The target is a phage protein: MKITLQNAEGQKDFYLPQFIPGSATFEASTLADELHAELVPKETIERASNFVARVYGNQFTAQEFVDGTHVWFLSLTIHSICLTIMGRLNEAIQVMETVEDAKKKLMEQLEMKPKETQSSIKTS

The starting design is a 63-residue minibinder: SREELIAAIPTYVRAAKFKVLAKFEADRLKRAGDKDAEERYERVKERIERIMDRALEEIRRLN

Predicted structure:
Amino acid sequence: MKITLQNAEGQKDFYLPQFIPGSATFEASTLADELHAELVPKETIERASNFVARVYGNQFTAQEFVDGTHVWFLSLTIHSICLTIMGRLNEAIQVMETVEDAKKKLMEQLEMKPKETQSSIKTS
Amino acid sequence: SREELIAAIPTYVRAAKFKVLAKFEADRLKRAGDKDAEERYERVKERIERIMDRALEEIRRLN
Repeated sequence: MKITLQNAEGQKDFYLPQFIPGSATFEASTLADELHAELVPKETIERASNFVARVYGNQFTAQEFVDGTHVWFLSLTIHSICLTIMGRLNEAIQVMETVEDAKKKLMEQLEMKPKETQSSIKTS
Repeated sequence: SREELIAAIPTYVRAAKFKVLAKFEADRLKRAGDKDAEERYERVKERIERIMDRALEEIRRLN
């Protein structure tokens, strides 16, 4: 499972390790149930972010994950990671496809304004 | 208005989340022997997709 995090230097990709302890399944299952809710408590997000950092082998901190993931997709991103760890790969893929489709659809609507392309080309 | 745009984007994302979660629930019910689960899901999905379409239309109009 690849995730992309933003920071001051740009975007960076991180990959889920090949080996994840079987005990991670218990916490992933609990978090997935809590992430199923319409409104997810702050405490659940904090626990989930610590879990994500840990299962990615501490390649980033929990804070770097939260700050580097768009707020609208944070819950869904965590949910997909939990499903992956639980071995529910088809569901994990569907959640990530939902995230990517939503990003694409929103970018299409915002692209009707020329600013995003021209902002990237603009020189001072 | 900008406040309407700010509201429409989260509405779209929450509806997209609810659609995928409703699919998971329907799949679970089908495995449990509920023969009507797929048809109920298709009706729910259609309503959610109309909400998603309206949200995208609102984003286009305000942007």

Every structure and outcome here is computed, with nothing measured in a lab.

Tell me, what do V20L, F24I, E46R and I59V together do to predicted affinity? They lower it. In the starting binder, Val20 and Phe24 on helix 1 lie against the target's Gln94 and Val95, with Phe24 also reaching its Glu91. On binder helix 2, Glu46 and Ile59 make little or no contact. The variant cannot be placed reliably on the target, so disturbed helix 1 packing is only a guess. The start remains the incumbent, our best design so far.

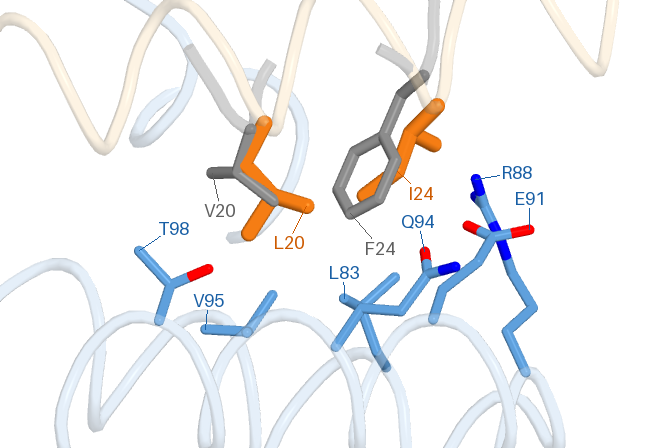
F24I and V20L near the target's Glu91, Gln94 and Val95, with old side chains gray, new ones orange and target residues blue. Here and below, any dashes link polar atoms that lie close in one sampled model; the text follows the consensus of the predictions, so the two can differ.

Is K17W with N63L likely to strengthen binding? No, the pair is predicted to weaken it. The binder's Lys17, on helix 1, hydrogen-bonds to the target's Ser75 and the backbone of its Leu35 and Ala37. The binder's terminal Asn63 bonds to the target backbone at Gln109 and Leu110. Greasier side chains may forfeit these bonds, but no dependable complex emerges to show it.

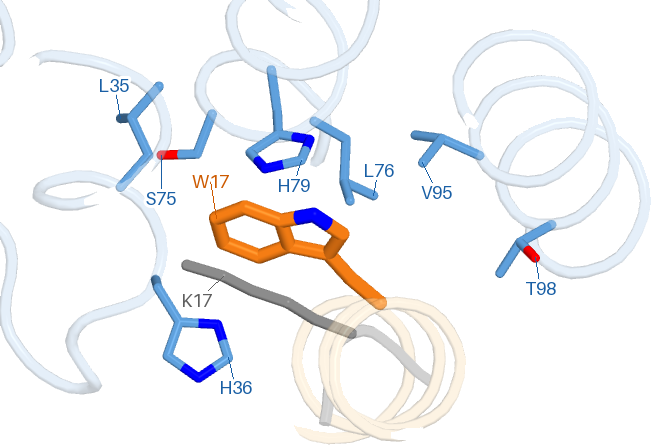
K17W beside the target's Leu35, Ser75 and Leu76.

How would you characterise the effect of V20I? Favourable: modelled binding improves, and this becomes the incumbent. Binder Ile20 keeps valine's contact with the target's Gln94, though not with Val95, and binder Lys23 gains a hydrogen bond to Gln94. Perhaps the extra carbon nudges these neighbours into a better arrangement.

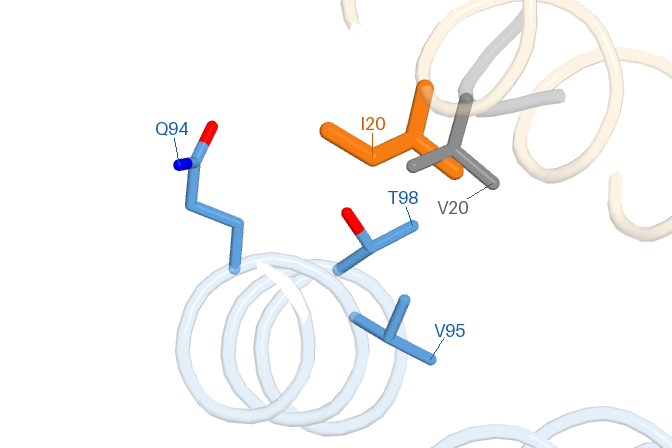
V20I with the target's Gln94, Val95 and Thr98.

Would you anticipate weaker binding than the incumbent's from I9F, I20F, R60N and R61W? Yes, far weaker binding is predicted. On binder helix 1, Ile9 nestles against the target's Trp72 and Leu106, and Ile20 against its Gln94. On helix 2, Arg60 meets the target's Gln109 and Gln118, while Arg61 has no lasting partner. The phenylalanines may crowd the interface, but the variant's position is too uncertain to tell.

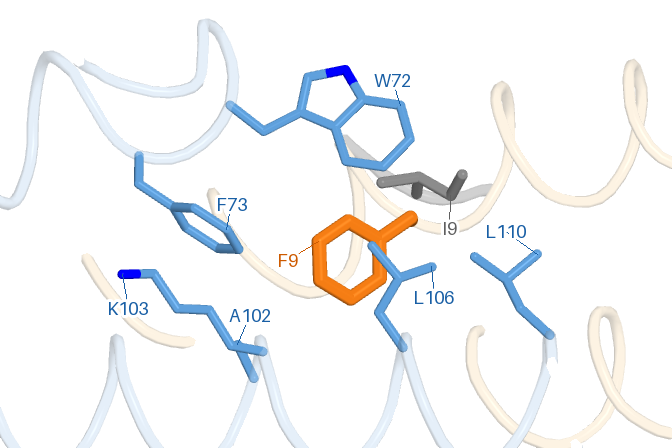
I9F among the target's Trp72, Phe73 and Leu106.

What do L5M, K17Y, I59L and R60D do to computed affinity? They lower it sharply, leaving no trustworthy bound structure. The binder's Leu5 and Ile59 both rest on the target's Leu110, and Lys17 bonds to the target backbone at Leu35. This step reshapes two hydrophobic contacts and removes positive charges at 17 and 60, so we cannot single out a cause.

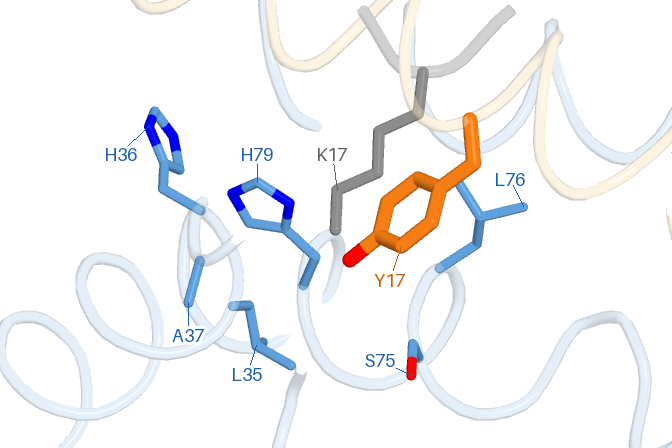
K17Y near the target's Leu35, Ser75 and Leu76.

Is I20L alone likely to strengthen binding? No, it is predicted to be about neutral, and isoleucine stays. Binder Leu20 touches the target's Val95 and Thr98 as well as Gln94, so wider contact need not bring a gain. Its tolerance here suggests that the first step's trouble lay in the other substitutions.

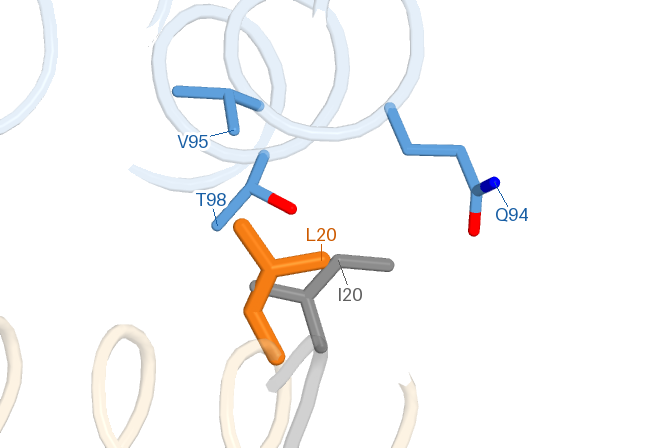
I20L facing the target's Gln94, Val95 and Thr98.

Can you characterise the effect of R14I, A16Q, F24K and R60N? Very unfavourable: predicted binding suffers badly, and no clear docking emerges. On binder helix 1, Arg14 lies against the target's Glu38, and Ala16 just grazes its Thr98. Losing a positive charge beside that acid, enlarging the alanine or giving up the contacts of binder Phe24 or Arg60 could each contribute.

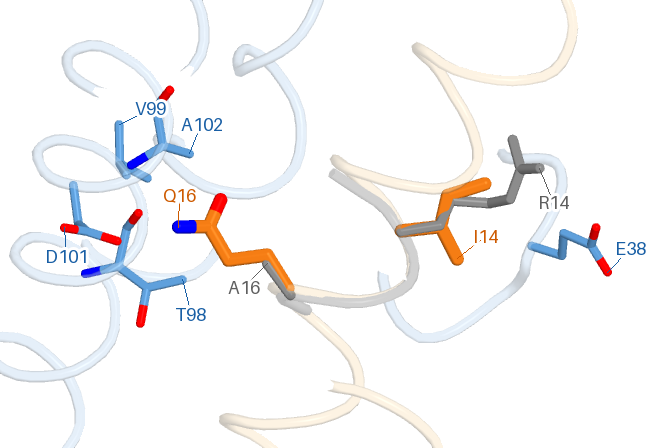
R14I and A16Q, with the variant overlaid on the earlier design's pose, near the target's Glu38 and Thr98.

Would you expect the L56N and R60L variant to bind less well than the incumbent? Yes, much less well, by prediction. Binder Leu56, on helix 2, leans on the target's Lys105, whose long hydrocarbon stem plausibly suits leucine better than polar asparagine. But binder Arg60 changes too, and there is no reliable arrangement to inspect.

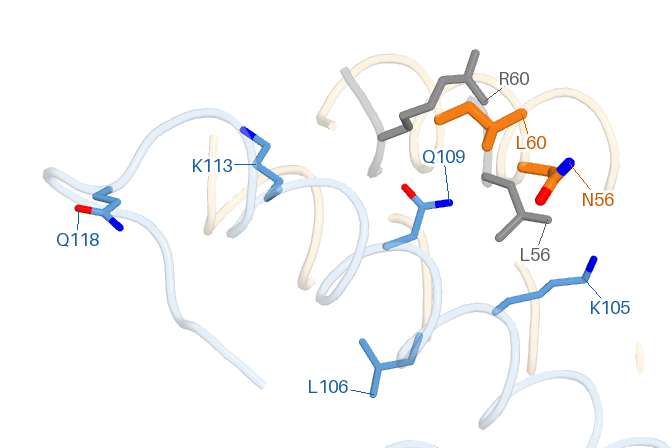
L56N and R60L alongside the target's Lys105, Gln109 and Gln118.

Tell me, what do F18Q and R60G do to predicted affinity? They raise it, and both are carried forward. On binder helix 1, Phe18 has no regular partner, whereas Gln18 brushes the target's His36 and Glu38, a polar patch that may suit an amide. Binder Gly60 only skims the target's Gln109. These light contacts hardly explain the gain, but Arg60 seems dispensable, which turns suspicion toward L56N in the previous step.

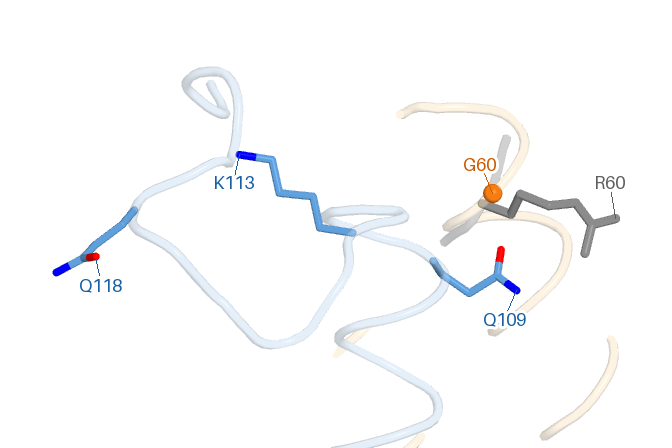
R60G near the target's Gln109, Lys113 and Gln118.

Is F24L likely to strengthen binding? No, it is predicted to weaken it greatly. Where binder Phe24 spans the target's Glu91, Gln94 and Val95, leucine reaches only Glu91. Binder Lys23 also loses its bond to Gln94, and extra packing by binder Ile20 does not compensate. With this substitution isolated, we can infer that the broad, flat ring supplies something that hydrophobicity alone does not.

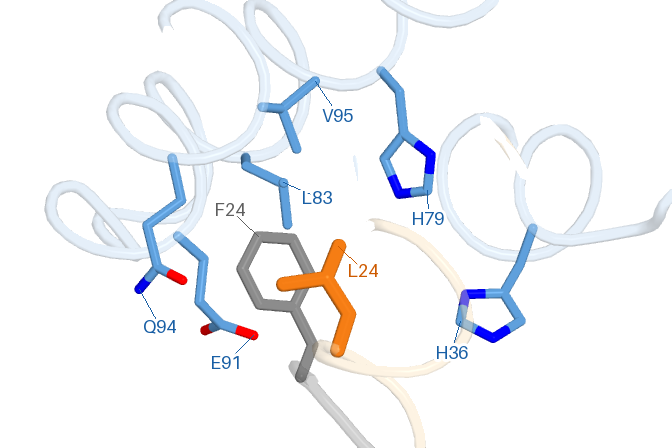
F24L against the target's Glu91, Gln94 and Val95.

How would you characterise I9L with F24M? Strongly unfavourable: computed binding falls steeply, with no convincing placement. Flexible methionine may be another poor stand-in for the binder's ring, although changing the branching at binder position 9, beside the target's Trp72 and Leu106, could also matter.

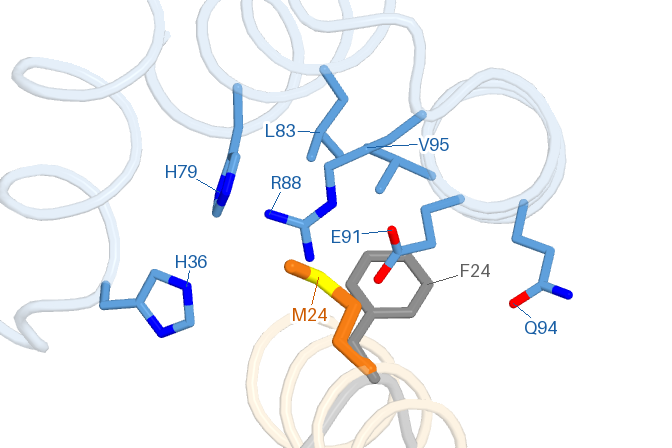
F24M beside the target's Glu91, Gln94 and Val95.

Would you anticipate weaker binding from L21R? Yes, far weaker binding is expected. Binder Leu21, on helix 1, sits against the target's His36. The arginine variant finds no well-defined fit, so we can only infer that a long, charged side chain is hard to accommodate here.

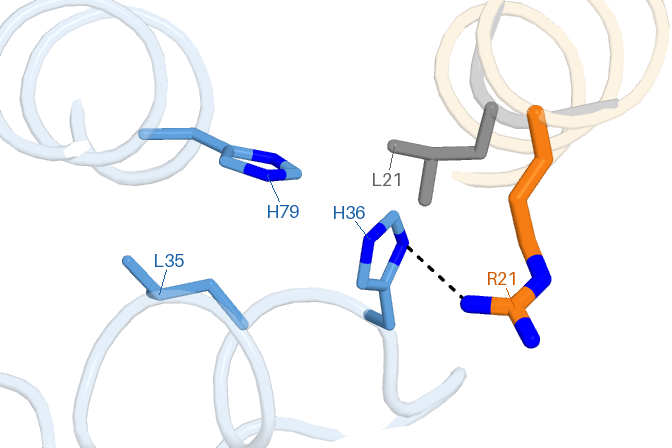
L21R with the target's Leu35, His36 and His79.

What does E25K do to modelled affinity? It leaves it about unchanged, and the incumbent stands. Neither glutamate nor lysine at this helix 1 position keeps in touch with the target, which presumably explains why even a charge reversal is tolerated.

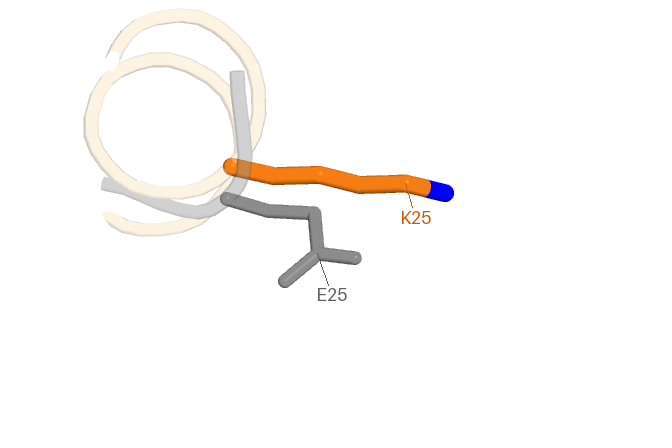
E25K, with no target residue near enough to draw.

Are I20T and F24Y likely to strengthen binding? No, a large loss is predicted, and the bound geometry is uncertain. Both put a hydroxyl on the binder face that meets the target's Gln94 and Val95. Burying hydroxyls without partners is costly, a plausible explanation that could apply to either substitution.

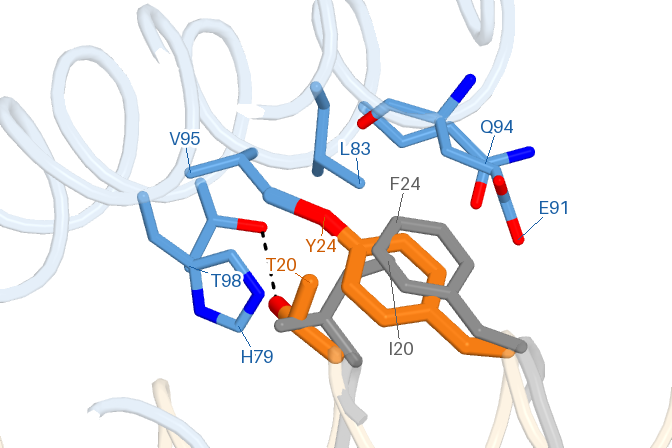
F24Y and I20T near the target's Glu91, Gln94, Val95 and Thr98.

Can you characterise the effect of K17H, K19R, L21I and I59V? Favourable: predicted binding improves, and all four enter the incumbent. Binder His17 trades lysine's hydrogen bonds for one to the target's His79, and fits against its Ser75, Leu76 and His79. Binder Ile21 keeps the contact with the target's His36 and adds His79. The binder's Arg19, like the lysine before it, has no steady partner, and its Val59 still meets the target's Gln109 and Leu110.

Elsewhere, binder Gln18 now bonds to the target backbone at His36, and binder Tyr12 reaches the target's Lys105. Histidine's compact ring can both pack and hydrogen-bond, perhaps where tryptophan and tyrosine are too big, but no substitution earns the credit alone.

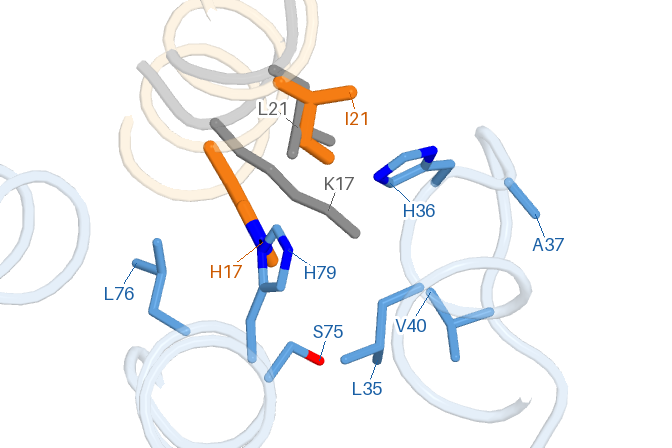
K17H and L21I among the target's His36, Ser75, Leu76 and His79.

Would you expect the Q18L and I21T variant to bind less well than the incumbent? Yes, weaker binding is predicted, and neither is kept. Binder Leu18 lacks the amide to bond with the target's His36 backbone, and the smaller, polar Thr21 loses touch with the target's His79. Either loss could be responsible.

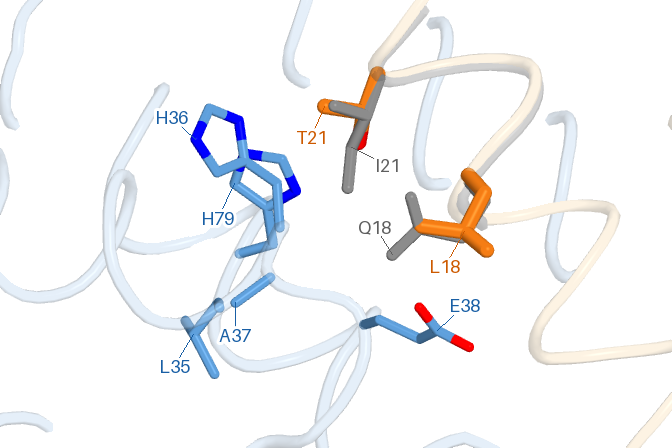
I21T and Q18L beside the target's His36, Glu38 and His79.

The best design overall, predicted to bind far better than the start, carries K17H, F18Q, K19R, V20I, L21I, I59V and R60G: SREELIAAIPTYVRAAHQRIIAKFEADRLKRAGDKDAEERYERVKERIERIMDRALEEVGRLN

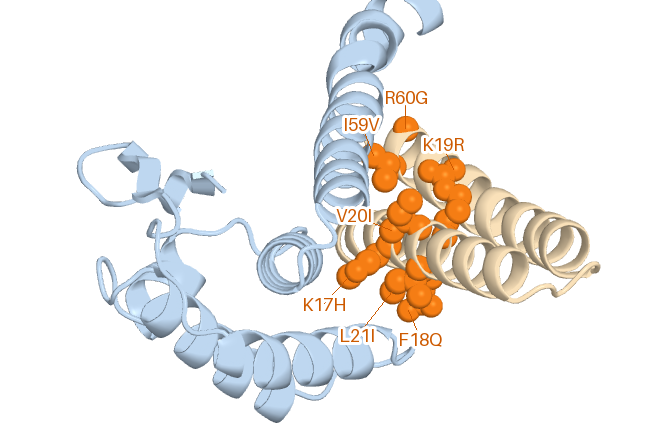
The whole final complex, with the target pale blue, the binder pale orange and side chains that differ from the start as orange spheres.

So what does this target want? The predictions favour a largely hydrophobic face on binder helix 1. The clearest case is phenylalanine at 24, across the target's Glu91, Gln94 and Val95, supported by isoleucine or leucine at 20 and a hydrogen-bonding lysine at 23. Around the target's His36 and His79, they favour histidine at 17, glutamine at 18 and a branched hydrophobic residue at 21, though that support comes mostly from combined substitutions.

The binder's Ile9 and Val13 cover the target's Trp72, while its Tyr12, Leu56 and Val59 line the target helix from Ala102 to Leu110; none is tested alone. The predictions argue against leucine at 24 and arginine at 21 and, less certainly, against other replacements at 24, large aromatics at 9, 17 or 20, and polar side chains at 20 or 56.